Tuning a nanobody against a dinitrogenase cofactor biosynthesis protein

The starting design is a 121-residue nanobody that sits across a strand and the neighboring loop and helix of its target, a dinitrogenase iron-molybdenum cofactor biosynthesis domain-containing protein from Bacillota. All structures and binding outcomes here are computed predictions, not laboratory measurements.

Target sequence: MAKVAITSTDGVNINEHFGRAGDFWIYEVNDQGEYQFLERRGGLESGLSSSPEELHSIKAELVKDVEVVLTAQIGPRAERELQRQEVLALTVTGSIDKALQAYGKRGKFIRNNNLLRSAAGCSAYCGSGSCGGCS

Starting nanobody: EVQLVESGGGVVQPGGSLRLSCAASGFTISNYMLYWYRQAAGIERELIASIAASGATVYVDSVKGRFTISRDNSENTMYLQMNSLRAEDTGLYYCAAYNTSPYASPSNQYWGQGTLVTVSS

Predicted complex (target, then binder):
Amino acid sequence: MAKVAITSTDGVNINEHFGRAGDFWIYEVNDQGEYQFLERRGGLESGLSSSPEELHSIKAELVKDVEVVLTAQIGPRAERELQRQEVLALTVTGSIDKALQAYGKRGKFIRNNNLLRSAAGCSAYCGSGSCGGCS
Amino acid sequence: EVQLVESGGGVVQPGGSLRLSCAASGFTISNYMLYWYRQAAGIERELIASIAASGATVYVDSVKGRFTISRDNSENTMYLQMNSLRAEDTGLYYCAAYNTSPYASPSNQYWGQGTLVTVSS
């Protein structure tokens, strides 16, 4: 099971920019694309901080326990804050239902690609051919 | 009647400690996300800590390592332990509660009236 945070104004569509989102919708999803709603996190008052960097940090902290944030748009500062918390950010729009199903079914591919890109010479999977070798 | 009531504020020396309480009545906190905000004179109210219904916690950088938010659902109360207090921690401290239901309106969640913390020598 993976926790997924979604930025949404209506609870139906992924339609909100990460930087403007007042709410995160938290789901758990399995590798069959089945999902369950857990909770909303939000209700943050406007003007929470005078610093844009602090706002990005607060939002990243709010979802630091999730594997991925699905959002309509995210800027590079906010994405760096999520990366510091080891949270993946994916830009997607449209139905939450379809996005959660798709993420669940393909989430391990996305995670493996990130590991391969960030870990040069990964031996667990055929990085530089070693995955196919029993040596 | 729904209420949040803060208590535990007071005057304390720099370096000192206070423990704030936020007692809820008229609803149960177990399905609510809870917050501590503070407001210094001339400044907008700012979030300082939050705790999700699941127990996940958030702290702003200026209080990390010094403040601890906790909740006790059996006592229907949230706490803020404040250590190593500084003059800039002076302000009015509010608690707030946000319903985590998927269909609850987020804009008019419950708020306390505040408790004053003054850090001065």

Numbering runs sequentially along each chain, not by an antibody scheme. In the binder's CDR1, M33 rests on target R41 and L62, and Y35 hydrogen-bonds to the backbone of target G42. CDR2 meets target E39 and R41, while CDR3 gathers around target R40 and reaches D23 and F37. In the framework, binder K64 forms a salt bridge with target E61.

What does A56→S do, at a CDR2 alanine that only grazes target R41 and D65? The candidate ranks better, and the edit is kept. Serine grazes the same residues, while binder L47 gains contact with target I58 and binder P102 with target W25. A hydroxyl may suit these charged surroundings, but the local contacts do not explain the gain.

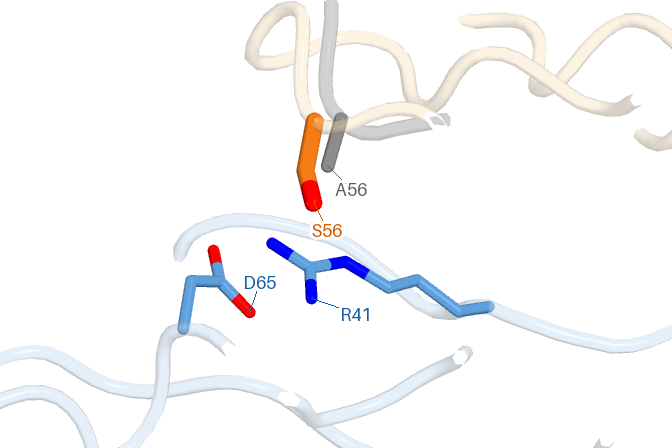
A56→S beside target R41 and D65, with the old side chain gray, the new one orange and target residues blue. Throughout, dashed lines are the polar contacts of just the one model drawn; some don't hold up in repeat predictions, and the text doesn't count them.

How does T100→V + A104→S fare, when both CDR3 residues hydrogen-bond to target R40 through their backbones and T100 also leans on it? This candidate is predicted to bind far more weakly and is dropped. It has no reliable placement on the target. The loop's shape may be disturbed, though neither edit can be singled out.

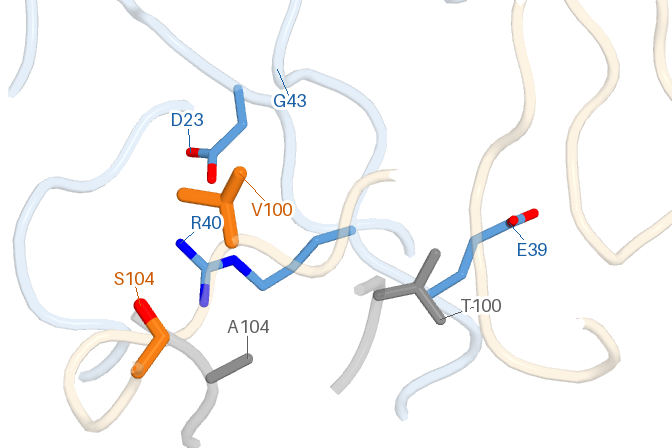
T100→V + A104→S overlaid on the earlier pose, with target D23, E39, R40 and G43.

What about A52→I, where the CDR2 alanine lies against target R41? The edit is expected to reduce affinity, so alanine stays. Isoleucine still touches R41, but binder A53 and S54 lose their backbone hydrogen bonds to target E39, and binder Y35 leaves target L44. The extra bulk probably pushes CDR2 off the strand.

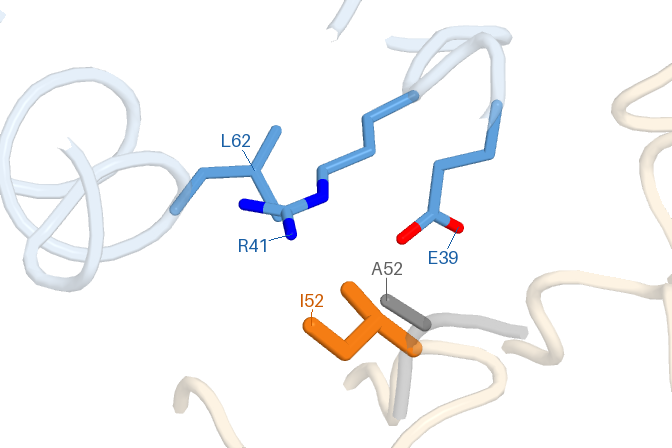
A52→I with target E39, R41 and L62.

In CDR2, the backbone of A53 bonds to target E39. In CDR3, Y98 hydrogen-bonds to target D23 and R40 and covers G42 and G43. What follows from A53→V + Y98→E? The pair ranks far worse and is discarded, with no dependable pose to inspect. Glutamate near the target's acidic D23 could cause repulsion, but this candidate cannot separate the edits.

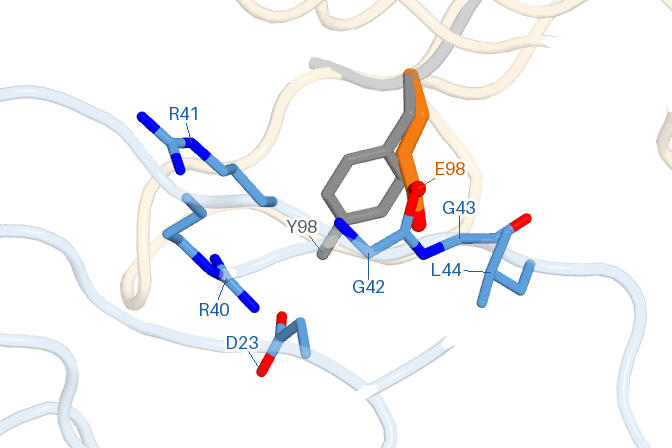
Y98→E overlaid on the earlier pose, with target D23 and R40 through L44.

And Y98→F + S101→N, which removes that tyrosine's hydroxyl and replaces a CDR3 serine whose backbone bonds to target R40? The combination is computed to be strongly unfavorable and is left behind. Its binding mode is uncertain. Phenylalanine cannot make the tyrosine's side-chain hydrogen bonds, a plausible cause, although the asparagine may contribute.

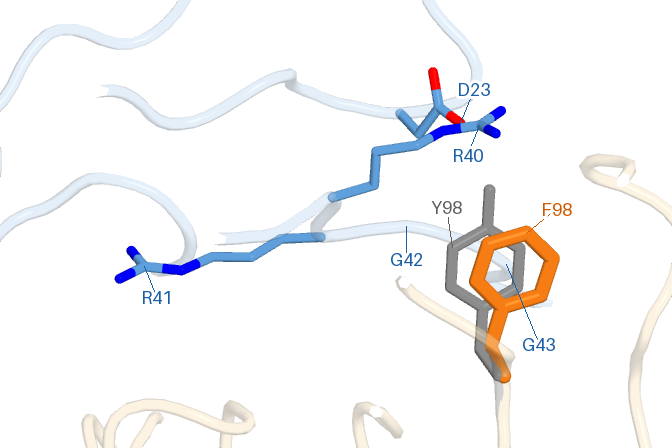
Y98→F overlaid on the earlier pose, with target D23 and R40 through G43.

S54 in CDR2 hydrogen-bonds to target E39 and R41, and its backbone also bonds to E39. What happens with S54→T? The candidate is predicted to bind more tightly and becomes the best design so far. Threonine keeps those bonds and also nestles against E39, so its methyl group seems to add packing at no cost to the hydroxyl.

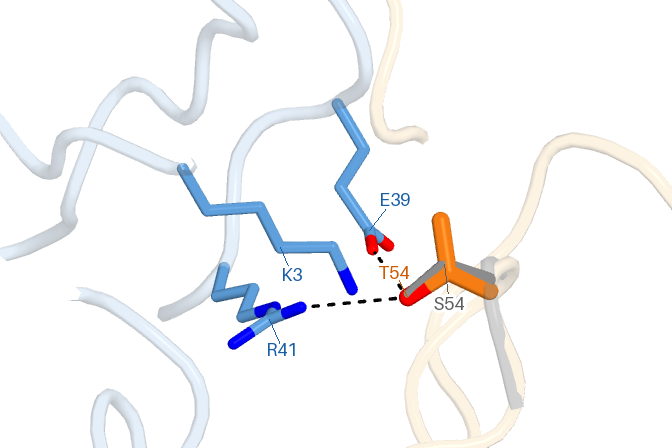
S54→T with target K3, E39 and R41.

What does A53→V do alone, at the alanine whose backbone bonds to target E39? It is predicted to be very harmful and is not kept. The backbone bond survives, while binder Y98 loses its packing against target R40. Valine may shift how the loops sit, but so small a change in contacts hardly explains so large a drop.

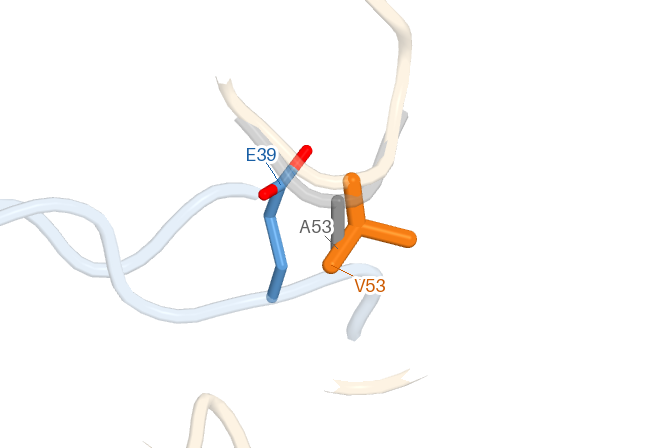
A53→V beside target E39.

T100 in CDR3 now rests on target E39 and R40 and pairs backbone to backbone with R40. How does T100→K compare? It ranks far worse, so threonine remains. No trustworthy pose emerges. A long, positive side chain may fit poorly beside the target's arginine, though charge could not explain the earlier candidate with valine here.

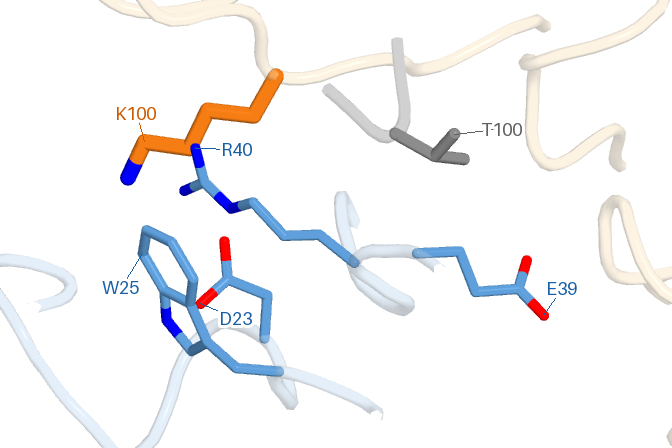
T100→K overlaid on the earlier pose, with target D23, W25, E39 and R40.

In the best design so far, Y98 hydrogen-bonds to target D23 and lies over R40, G42 and G43. What comes of Y98→H? Binding is predicted to be weaker, and the edit is set aside. Histidine touches only target G42, and binder Q109 loses its bond to the backbone of target G43. The shorter side chain probably cannot reach D23.

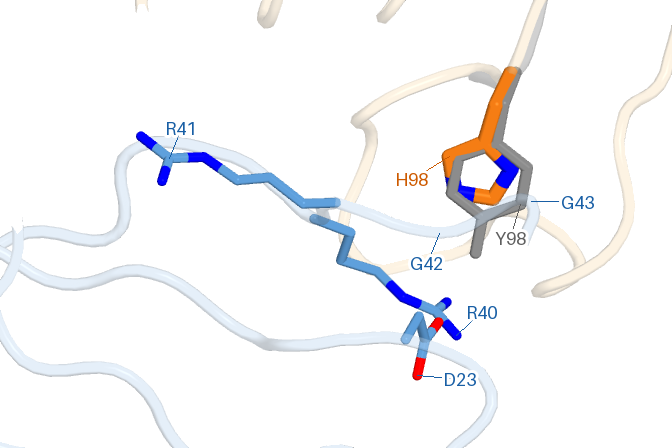
Y98→H with target D23 and R40 through G43.

How does Y98→E behave by itself, replacing that same partner of target D23? It is expected to reduce affinity sharply and is rejected. The nanobody has no convincing placement, which is consistent with an acid facing another acid where a hydrogen-bond donor used to be.

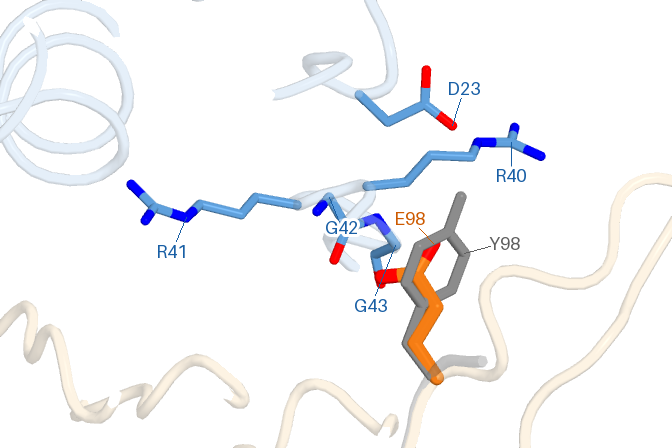
Y98→E overlaid on the earlier pose, with target D23 and R40 through G43.

What if CDR2 takes T54→Y, at the threonine bonded to target E39 and R41? The edit is computed to be unfavorable, and threonine stays. Tyrosine lies against target L38 and E39 but makes none of the former hydrogen bonds. Its hydroxyl likely sits too far from the backbone to serve the same partners.

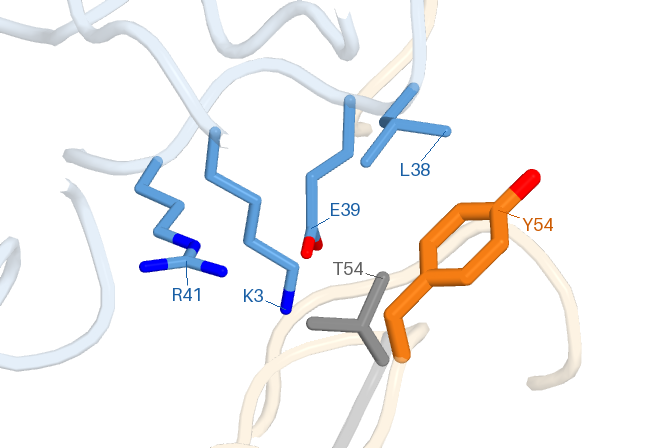
T54→Y with target K3, L38, E39 and R41.

Where does Y98→R lead, given the tyrosine's bond to target D23 and its contact with R40, G42 and G43? It is expected to enhance affinity and is carried forward. Arginine forms a salt bridge with target D23, bonds to the G43 backbone and touches L44. Binder Y37, Q109 and W111 also meet target L44, although Y37 leaves target L48, Q109 loses its bond to target G43, and T100 stops packing against target R40. Pairing with D23 appears to outweigh these losses and the like charge of nearby R40.

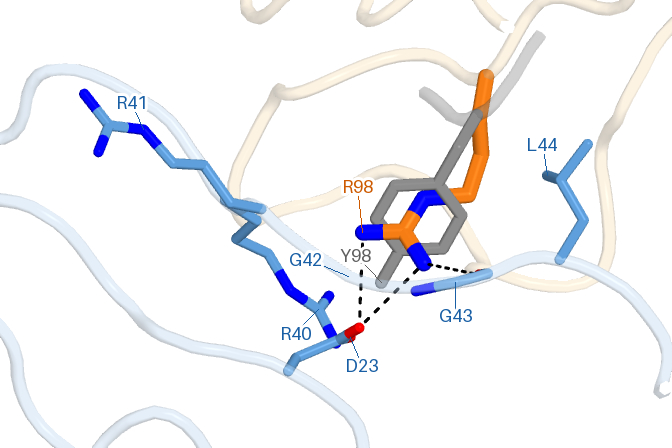
Y98→R with target D23 and R40 through L44.

What is the effect of A53→V + T54→S, where both CDR2 backbones bond to target E39 and the threonine's side chain engages E39 and R41? The candidate ranks worse and is not adopted. The hydrogen bonds persist, serine adds one to target D65, and valine takes over the packing against E39. Binder Y37, R98 and Q109 leave target L44 as binder L47 meets it, and R98 engages target G42. The new contacts apparently do not repay those lost, but each edit's share is unclear.

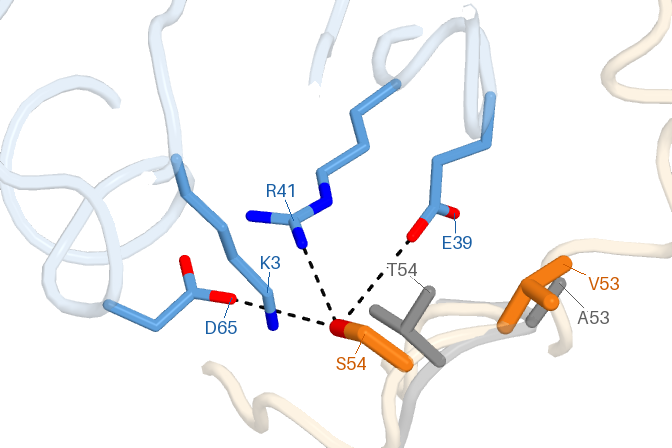
A53→V + T54→S with target K3, E39, R41 and D65.

And T54→S alone, removing the methyl from the threonine that sits against target E39? It is predicted to be harmful, so T54 is retained. Serine preserves the hydrogen bonds but loses that packing, and binder Y35, Y37 and R98 lose touch with target L44. This again suggests that the methyl helps seat the nanobody.

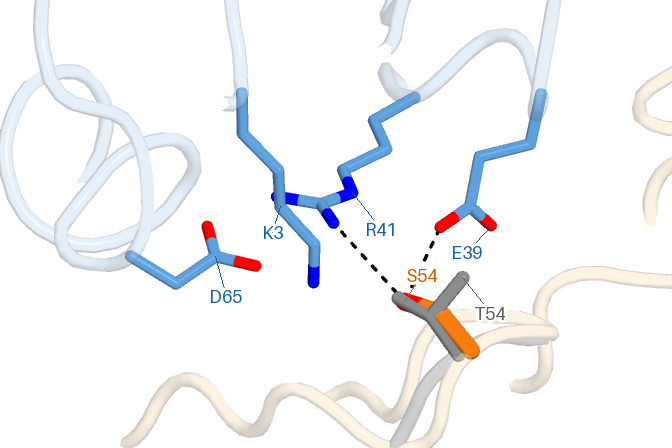
T54→S with target K3, E39, R41 and D65.

In CDR3, Y103 has no lasting contact with the target, while Q109 touches target L44. What does Y103→R + Q109→Y bring? The candidate is predicted to bind more tightly, and both edits are kept. R103 likewise finds no steady partner, and Y109 only brushes target G43. Binder L47, V58 and R98 gain contact with target L44, I58 and G42 respectively, while Y37 and R98 leave L44. R98 also no longer sits close to target R40. Eased repulsion may help, but neither edit can be credited alone.

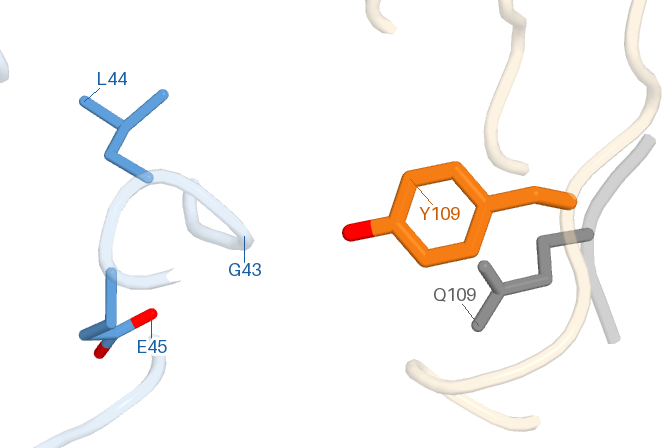
Q109→Y with target G43, L44 and E45.

P102 in CDR3 nests against target W25 and F37, with its backbone bonded to R40. How does P102→I turn out? It is computed to be highly unfavorable, so proline stays. No reliable pose is found. Since isoleucine is also hydrophobic, proline's ring probably matters for shaping the loop and fitting the aromatic pair.

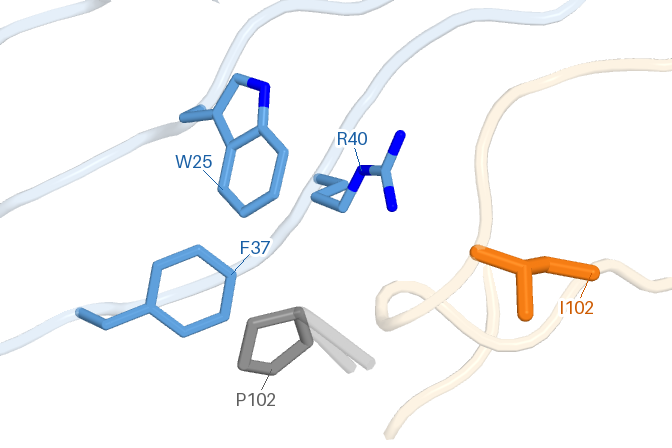
P102→I overlaid on the earlier pose, with target W25, F37 and R40.

The best design overall carries A56→S + S54→T + Y98→R + Y103→R + Q109→Y. It ranks far better than the start, and its interface is predicted with confidence.

Final nanobody: EVQLVESGGGVVQPGGSLRLSCAASGFTISNYMLYWYRQAAGIERELIASIAATGSTVYVDSVKGRFTISRDNSENTMYLQMNSLRAEDTGLYYCAARNTSPRASPSNYYWGQGTLVTVSS

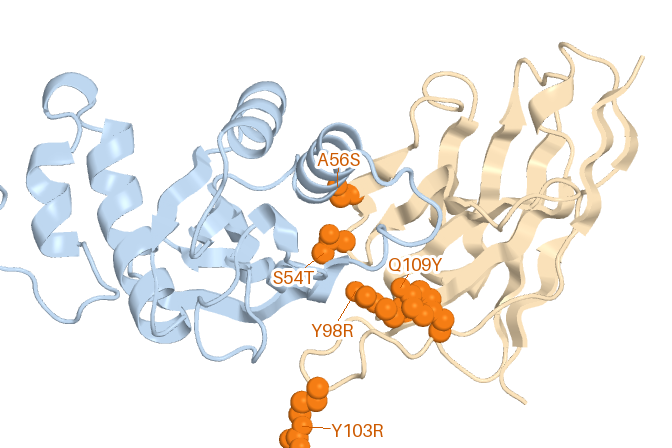
The final complex, with the target pale blue, the binder pale orange and side chains that differ from the start as orange spheres.

The predictions favor a binder that follows the target strand from E39 to G42, held by hydrogen bonds from Y35 and T54 and from the backbones of A53, T100, P102 and A104. At binder position 98 they favor a long hydrogen-bond donor that reaches target D23, with arginine ahead of tyrosine. At 54 they favor threonine, which offers a hydroxyl to target E39 and R41 along with some packing. They also favor keeping alanine at 52 and 53, threonine at 100, and proline at 102 against target W25 and F37. S56 and the pair R103 and Y109 are predicted to help despite little direct contact. The edits they argue against are added bulk at 52 or 53, serine or tyrosine at 54, histidine or especially glutamate at 98, lysine at 100 and isoleucine at 102.